Client: A cysteine sits in a loop at this site on a LytTR family transcriptional regulator from Bacteroidales, and I have a 74-residue minibinder to consider against it.

The target sequence is: MNRNALKSPADVPVCRHTCDGIYIRHKDYFRKYLYSDLLWVKASGCYCDLYFRDKSRLTVAFPLAVVISRLPGDLFVRLHHSYVVSLYDIETFFGNTVRIAHQDFPIGPSYRAGFLARLNILSGGRPFFPDGSDDLATN

The starting binder is: SERLRKIIKLLREALEEAYKIAIKNNEDFDEVFSKLDNERIKDEYEKLSEDEKEIYEDEEDKLFKEYKEKLKNQ

Modelled complex:
Amino acid sequence: MNRNALKSPADVPVCRHTCDGIYIRHKDYFRKYLYSDLLWVKASGCYCDLYFRDKSRLTVAFPLAVVISRLPGDLFVRLHHSYVVSLYDIETFFGNTVRIAHQDFPIGPSYRAGFLARLNILSGGRPFFPDGSDDLATN
Amino acid sequence: SERLRKIIKLLREALEEAYKIAIKNNEDFDEVFSKLDNERIKDEYEKLSEDEKEIYEDEEDKLFKEYKEKLKNQ
Repeated sequence: MNRNALKSPADVPVCRHTCDGIYIRHKDYFRKYLYSDLLWVKASGCYCDLYFRDKSRLTVAFPLAVVISRLPGDLFVRLHHSYVVSLYDIETFFGNTVRIAHQDFPIGPSYRAGFLARLNILSGGRPFFPDGSDDLATN
Repeated sequence: SERLRKIIKLLREALEEAYKIAIKNNEDFDEVFSKLDNERIKDEYEKLSEDEKEIYEDEEDKLFKEYKEKLKNQ
């Protein structure tokens, strides 16, 4: 259930919106991880490493495609076969590179269109990639 | 490369095993796959070069999609 309307502070306890995070199993219990704390996900064979704002790392026994299916598509974007990143934490992008928390991530050619489509870019319609191949130029 | 061929073979074997179990037991394919002991695949992945890791991840994505399609046609 998605609750978008906020009530007075006294009426809305913290963490009533389970749509703001993902629960991940730790043996006998599930721990909630907020989407706002997740910076990027890196593929590691049939496992993924989740990297958080506090510089912690969590390894999960699911492939990147499975993890992506469980993350909100409006908050995360796949840049590369190996990387999914937080849209809200992108500082800059340049060339074929995205920068998040002082870390650089490659943009794979097949992911360029999907990446650019997610951004509100104030530009004159010039190509964004060095080779001039971007889908925004096709109208 | 021989390393890439080896790890892709391990991946295919794991996917086929998860597929058979998921059908036999009417279980979720992703969960079945995650419960398999895939540490060998992870160990071999760490030995790959960055270029090989990219090829592996592309192949993994394609194979997962193929198996998910097979499950829909059951």

Consultant: Every structure and outcome we discuss comes from a model's prediction, with no experiment behind it. Each variant changes the binder and is compared with the baseline, the best design so far.

Client: In helix 3, Tyr56 rests against target Gly45 and Glu57 against target His81. What do Tyr56Ile and Glu57Lys do?

Consultant: The variant ranks far lower and has no reliable placement on the target. Either losing the ring or reversing the charge could be responsible.

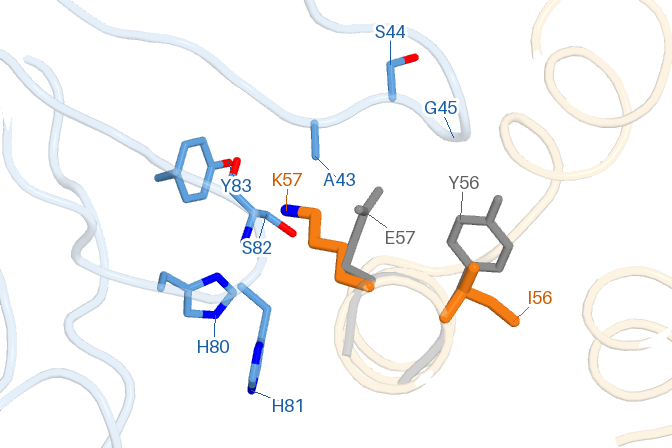
Tyr56Ile and Glu57Lys overlaid on the earlier pose near target Gly45 and His81, with old side chains gray, new ones orange and target residues blue. The close-ups each come from a single predicted structure, whose polar contacts are dashed; the text goes by what most predictions agree on, which may be fewer bonds.

Client: And Glu57Met alone, at that contact with target His81?

Consultant: The modelled interface deteriorates sharply, leaving the binder's position uncertain. In this background, methionine apparently cannot stand in for glutamate.

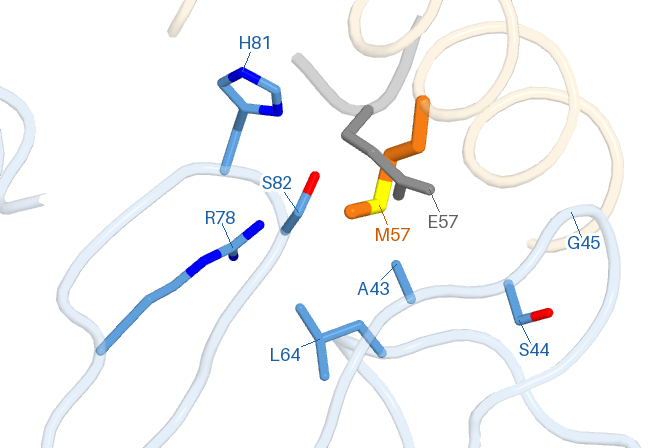
Glu57Met near target Leu64, Arg78 and His81.

Client: Lys72, late in helix 3, has no lasting contact with the target. How does Lys72Ala fare?

Consultant: It ranks higher and becomes the baseline. Alanine makes no steady contact either, so the contacts don't explain the gain.

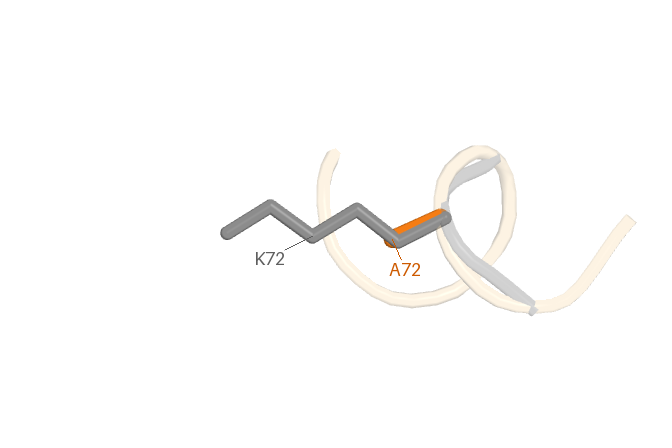
Lys72Ala with the old binder overlaid on the new pose and no target residue near enough to draw.

Client: What about Glu54Tyr, where the helix 3 glutamate leans on target His81?

Consultant: That ranks lower. Tyrosine keeps the contact and adds a hydrogen bond to target Ser110, which may not repay the extra bulk or lost charge.

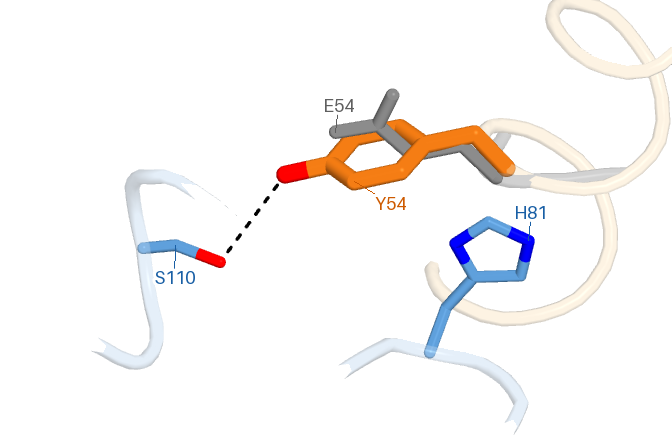
Glu54Tyr with target His81 and Ser110.

Client: In helix 2, Asn38 touches target Cys46, while Tyr45 lies against target Ser44 and Gly45 and hydrogen-bonds to Ser82. What follows from Asn38Ile with Tyr45Leu?

Consultant: A large fall in rank, with no dependable pose. Leucine lacks tyrosine's ring and hydroxyl, a plausible cost, though this pair doesn't isolate it.

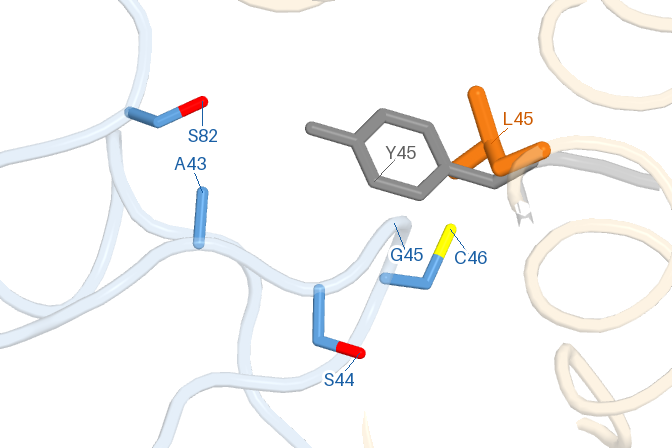
Tyr45Leu overlaid on the earlier pose near target Ser44, Gly45 and Ser82.

Client: Glu46 in helix 2 hydrogen-bonds to target Ser44, and Lys53 in helix 3 grazes target His81. How about Glu46Ala with Lys53Glu?

Consultant: The modelled interface deteriorates. Neither new residue stays in touch with the target, and the missing hydrogen bond may contribute.

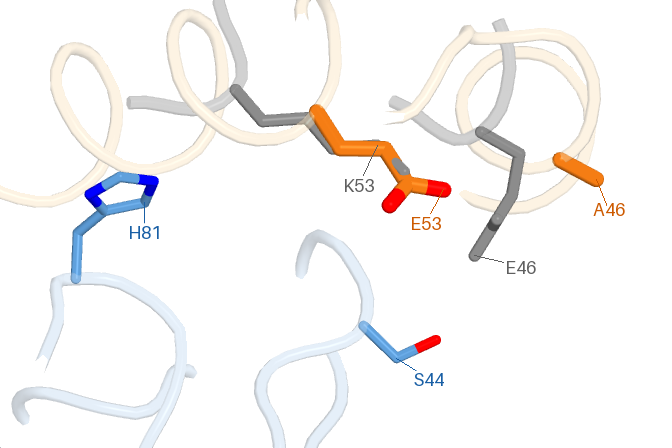
Glu46Ala and Lys53Glu with target Ser44 and His81.

Client: What does Tyr56Leu do by itself, replacing the ring against target Gly45?

Consultant: It ranks far lower, and no convincing pose emerges. Glycine leaves its backbone exposed, and a flat ring probably covers that better than a branched side chain.

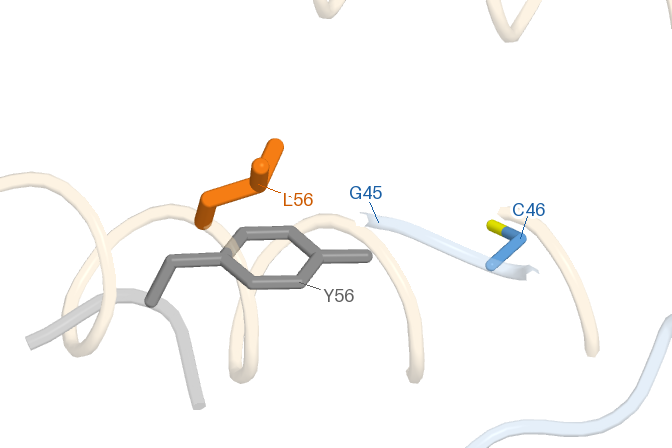
Tyr56Leu beside target Gly45 and Cys46.

Client: And Glu54Met with Tyr56Glu, at the contacts with target His81 and Gly45 respectively?

Consultant: This variant ranks lower. Met54 still meets the histidine, but Glu56 only brushes the glycine. Losing the ring may hurt again, though the contacts don't explain why the drop is milder than with leucine.

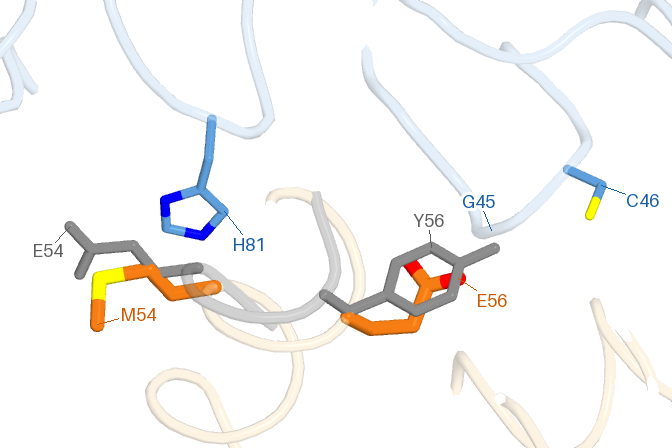
Glu54Met and Tyr56Glu with target Gly45, Cys46 and His81.

Client: Glu54Ala and Glu57Asp shorten two side chains that touch target His81. What happens?

Consultant: The modelled interface deteriorates badly, with no trustworthy placement. Reduced reach toward the histidine could be the cause, even though aspartate keeps its charge.

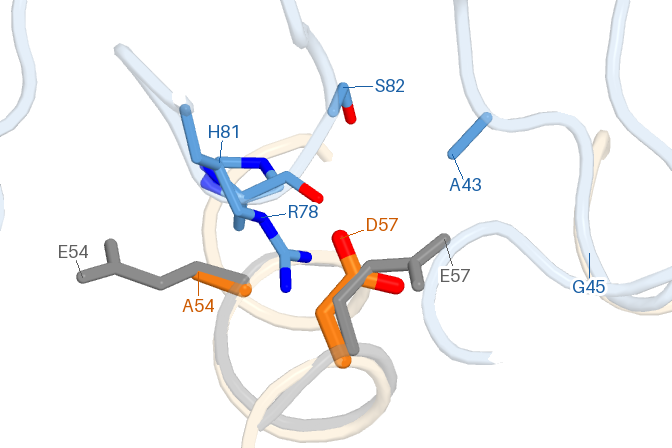
Glu54Ala and Glu57Asp overlaid on the earlier pose near target Arg78 and His81.

Client: Asp37 in helix 2 has no steady partner on the target, while Glu57 has target His81. How does Asp37Leu with Glu57Met do?

Consultant: It ranks far higher, and both changes enter the baseline. Leu37 settles on target Pro63, and Met57 reaches target Leu64 as well as His81. Elsewhere, binder Asp28 gains a salt bridge to target Arg70, and binder Glu31 and Phe33 meet target Phe62 and Val66 respectively. Binder Phe33 and Ile41 leave target Cys46, and binder Ser34 leaves target Ala61.

Since Glu57Met alone ranks far lower, its effect seems to depend on context. Replacing a charge with leucine beside the nonpolar proline may reseat the binder in a way that suits methionine.

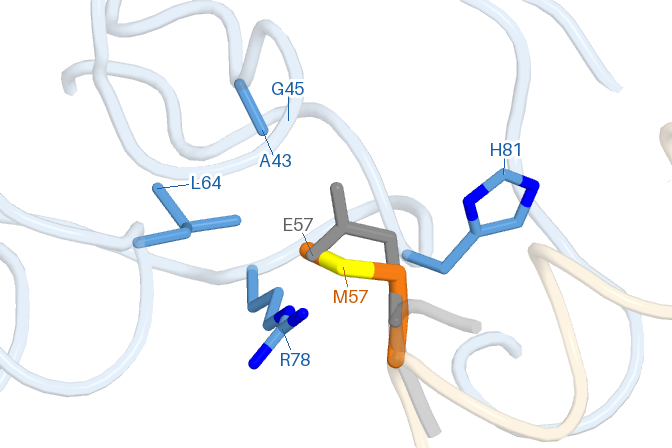
Glu57Met among target Leu64, Arg78 and His81.

Client: In helix 2, Asn38 now just skims target Cys46, and Ile41 has no regular contact. What about Asn38Ile with Ile41Val?

Consultant: The modelled interface improves, and this pair joins the baseline. Ile38 lies against target Tyr47 and Ala61, Val41 has no steady partner, and binder Lys42 loses a contact with target Cys46. Nonpolar packing by isoleucine is a plausible reason, but the two changes aren't separated.

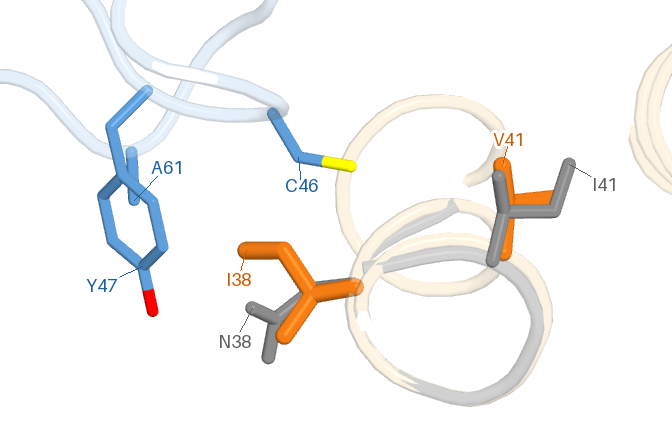
Asn38Ile and Ile41Val with target Cys46, Tyr47 and Ala61.

Client: Take Ile38Trp, at that contact with target Tyr47 and Ala61, plus Glu50Ile, at a helix 3 position without a target partner. Where does that land?

Consultant: Lower than the baseline. Trp38 touches target Cys46 and Tyr47 but not Ala61, and Ile50 finds no partner. Binder Leu37 loses a contact with target Cys46, and binder Lys42 one with target Tyr47, so the large ring may crowd its neighbours.

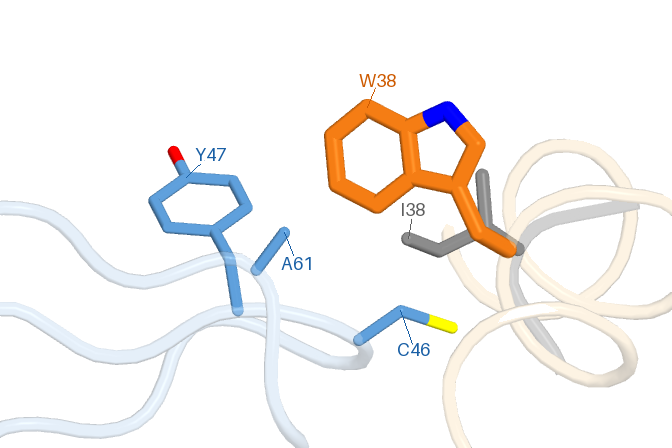
Ile38Trp with target Cys46, Tyr47 and Ala61.

Client: In helix 3, Glu54 touches target His81 and Asp58 hydrogen-bonds to target Tyr111. What do Glu54Leu and Asp58Arg give?

Consultant: A much lower rank. Leu54 keeps the histidine contact, but Arg58 only grazes target Ser110 and Tyr111. Binder Phe33 also leaves target Pro63, and binder Glu60 leaves target Ala65. Arginine's side chain cannot accept a hydrogen bond as aspartate's does, which may be part of the cost.

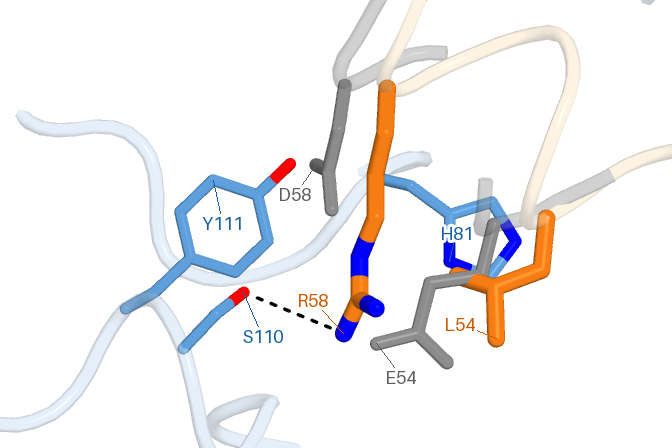
Glu54Leu and Asp58Arg with target His81, Ser110 and Tyr111.

Client: Glu46 now lacks a steady contact, and Glu60 in helix 3 rests on target Ala65. How about Glu46Gln with Glu60Pro?

Consultant: The modelled interface deteriorates greatly. Neither new residue holds a contact, binder Phe33 comes off target Pro63, and binder Asp58 loses its bond to target Tyr111. Proline lacks the backbone hydrogen a helix needs, so it may distort helix 3.

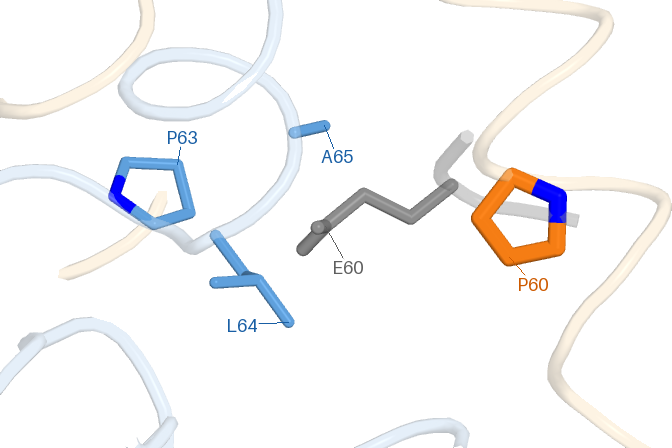
Glu60Pro near target Pro63, Leu64 and Ala65.

Client: Asp30 in helix 2 touches target Val66 and Arg70, forming a salt bridge with the arginine. What does Asp30Ser do?

Consultant: It ranks lower. Serine keeps only the valine contact, and binder Asp28 loses its own bridge to the arginine. The negative charge likely holds that arginine where both aspartates can reach it.

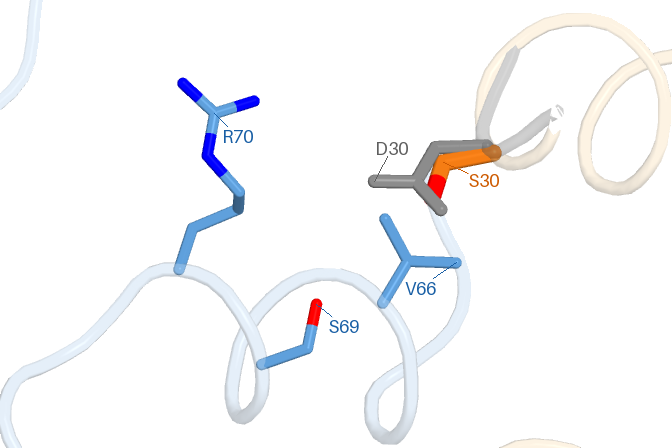
Asp30Ser with target Val66, Ser69 and Arg70.

Client: Suppose Asp30Ile replaces that same aspartate, together with Ser34Tyr, where helix 2 meets target Phe62?

Consultant: The variant falls far lower, without a credible pose. Isoleucine cannot form the salt bridge, and tyrosine may be too large for serine's space; either could matter.

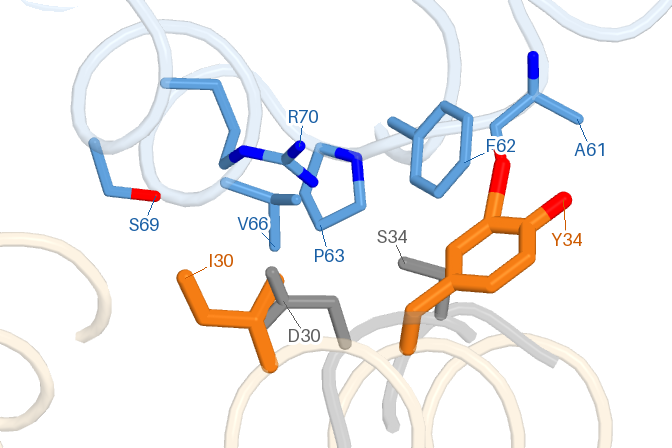
Asp30Ile and Ser34Tyr near target Phe62, Val66 and Arg70.

Client: Ile38 contacts target Tyr47 and Ala61, while Phe64 in helix 3 spans target Ala65, Val66 and Ser69. What about Ile38Val with Phe64Ile?

Consultant: The modelled interface deteriorates steeply. Val38 retains only target Tyr47, and Ile64 only target Ala65. Binder Phe33, Asp58 and Glu60 also lose target Val66, Tyr111 and Ala65 respectively. Together, the smaller side chains probably leave the interface underfilled.

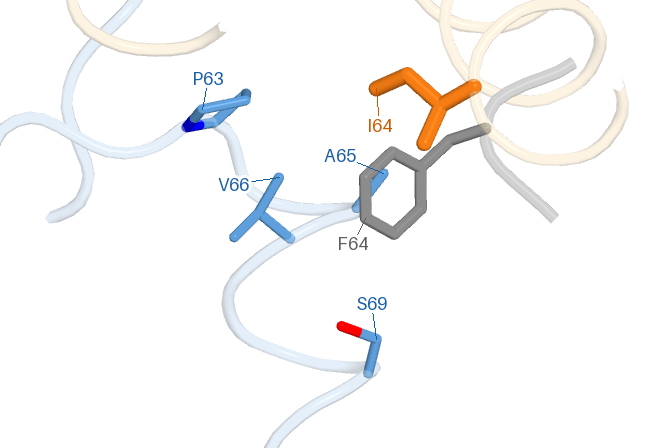
Phe64Ile with target Ala65, Val66 and Ser69.

Client: Which design comes out best overall?

Consultant: The one carrying Asp37Leu, Asn38Ile, Ile41Val, Glu57Met and Lys72Ala. It ranks far higher than the start, and its interface is predicted with confidence.

Its sequence is: SERLRKIIKLLREALEEAYKIAIKNNEDFDEVFSKLLIERVKDEYEKLSEDEKEIYMDEEDKLFKEYKEKLANQ

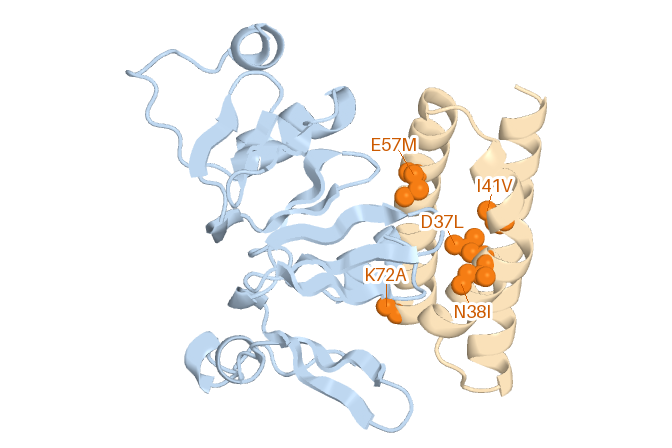
The final complex, with the target pale blue, the binder pale orange and side chains that differ from the start as orange spheres.

Client: So what does this target want from a binder?

Consultant: The predictions favor nonpolar cover for the target's loops and adjoining helix. Binder Leu37 covers target Cys46 and Pro63, and binder Ile38 covers target Tyr47 and Ala61. The ring of binder Phe33 lies on target Pro63 and Val66, and that of binder Phe64 on target Ala65, Val66 and Ser69.

Around that patch, they favor acidic binder residues: Asp28 and Asp30 for target Arg70, Asp61 for target Arg78, Asp58 for target Tyr111 and Glu54 for target His81. Among these, only positions 30 and 54 are probed by single changes. Binder Met57 also meets the histidine, but is favored only alongside Leu37.

They disfavor removing the binder's acid at 30 or its ring at 56, although that ring is probed only in earlier baselines and is not among the final contacts. On the weaker evidence of paired changes, they also favor keeping binder Tyr45 and Phe64, and avoiding bulky rings at 34 and 38, arginine at 58 and proline within helix 3.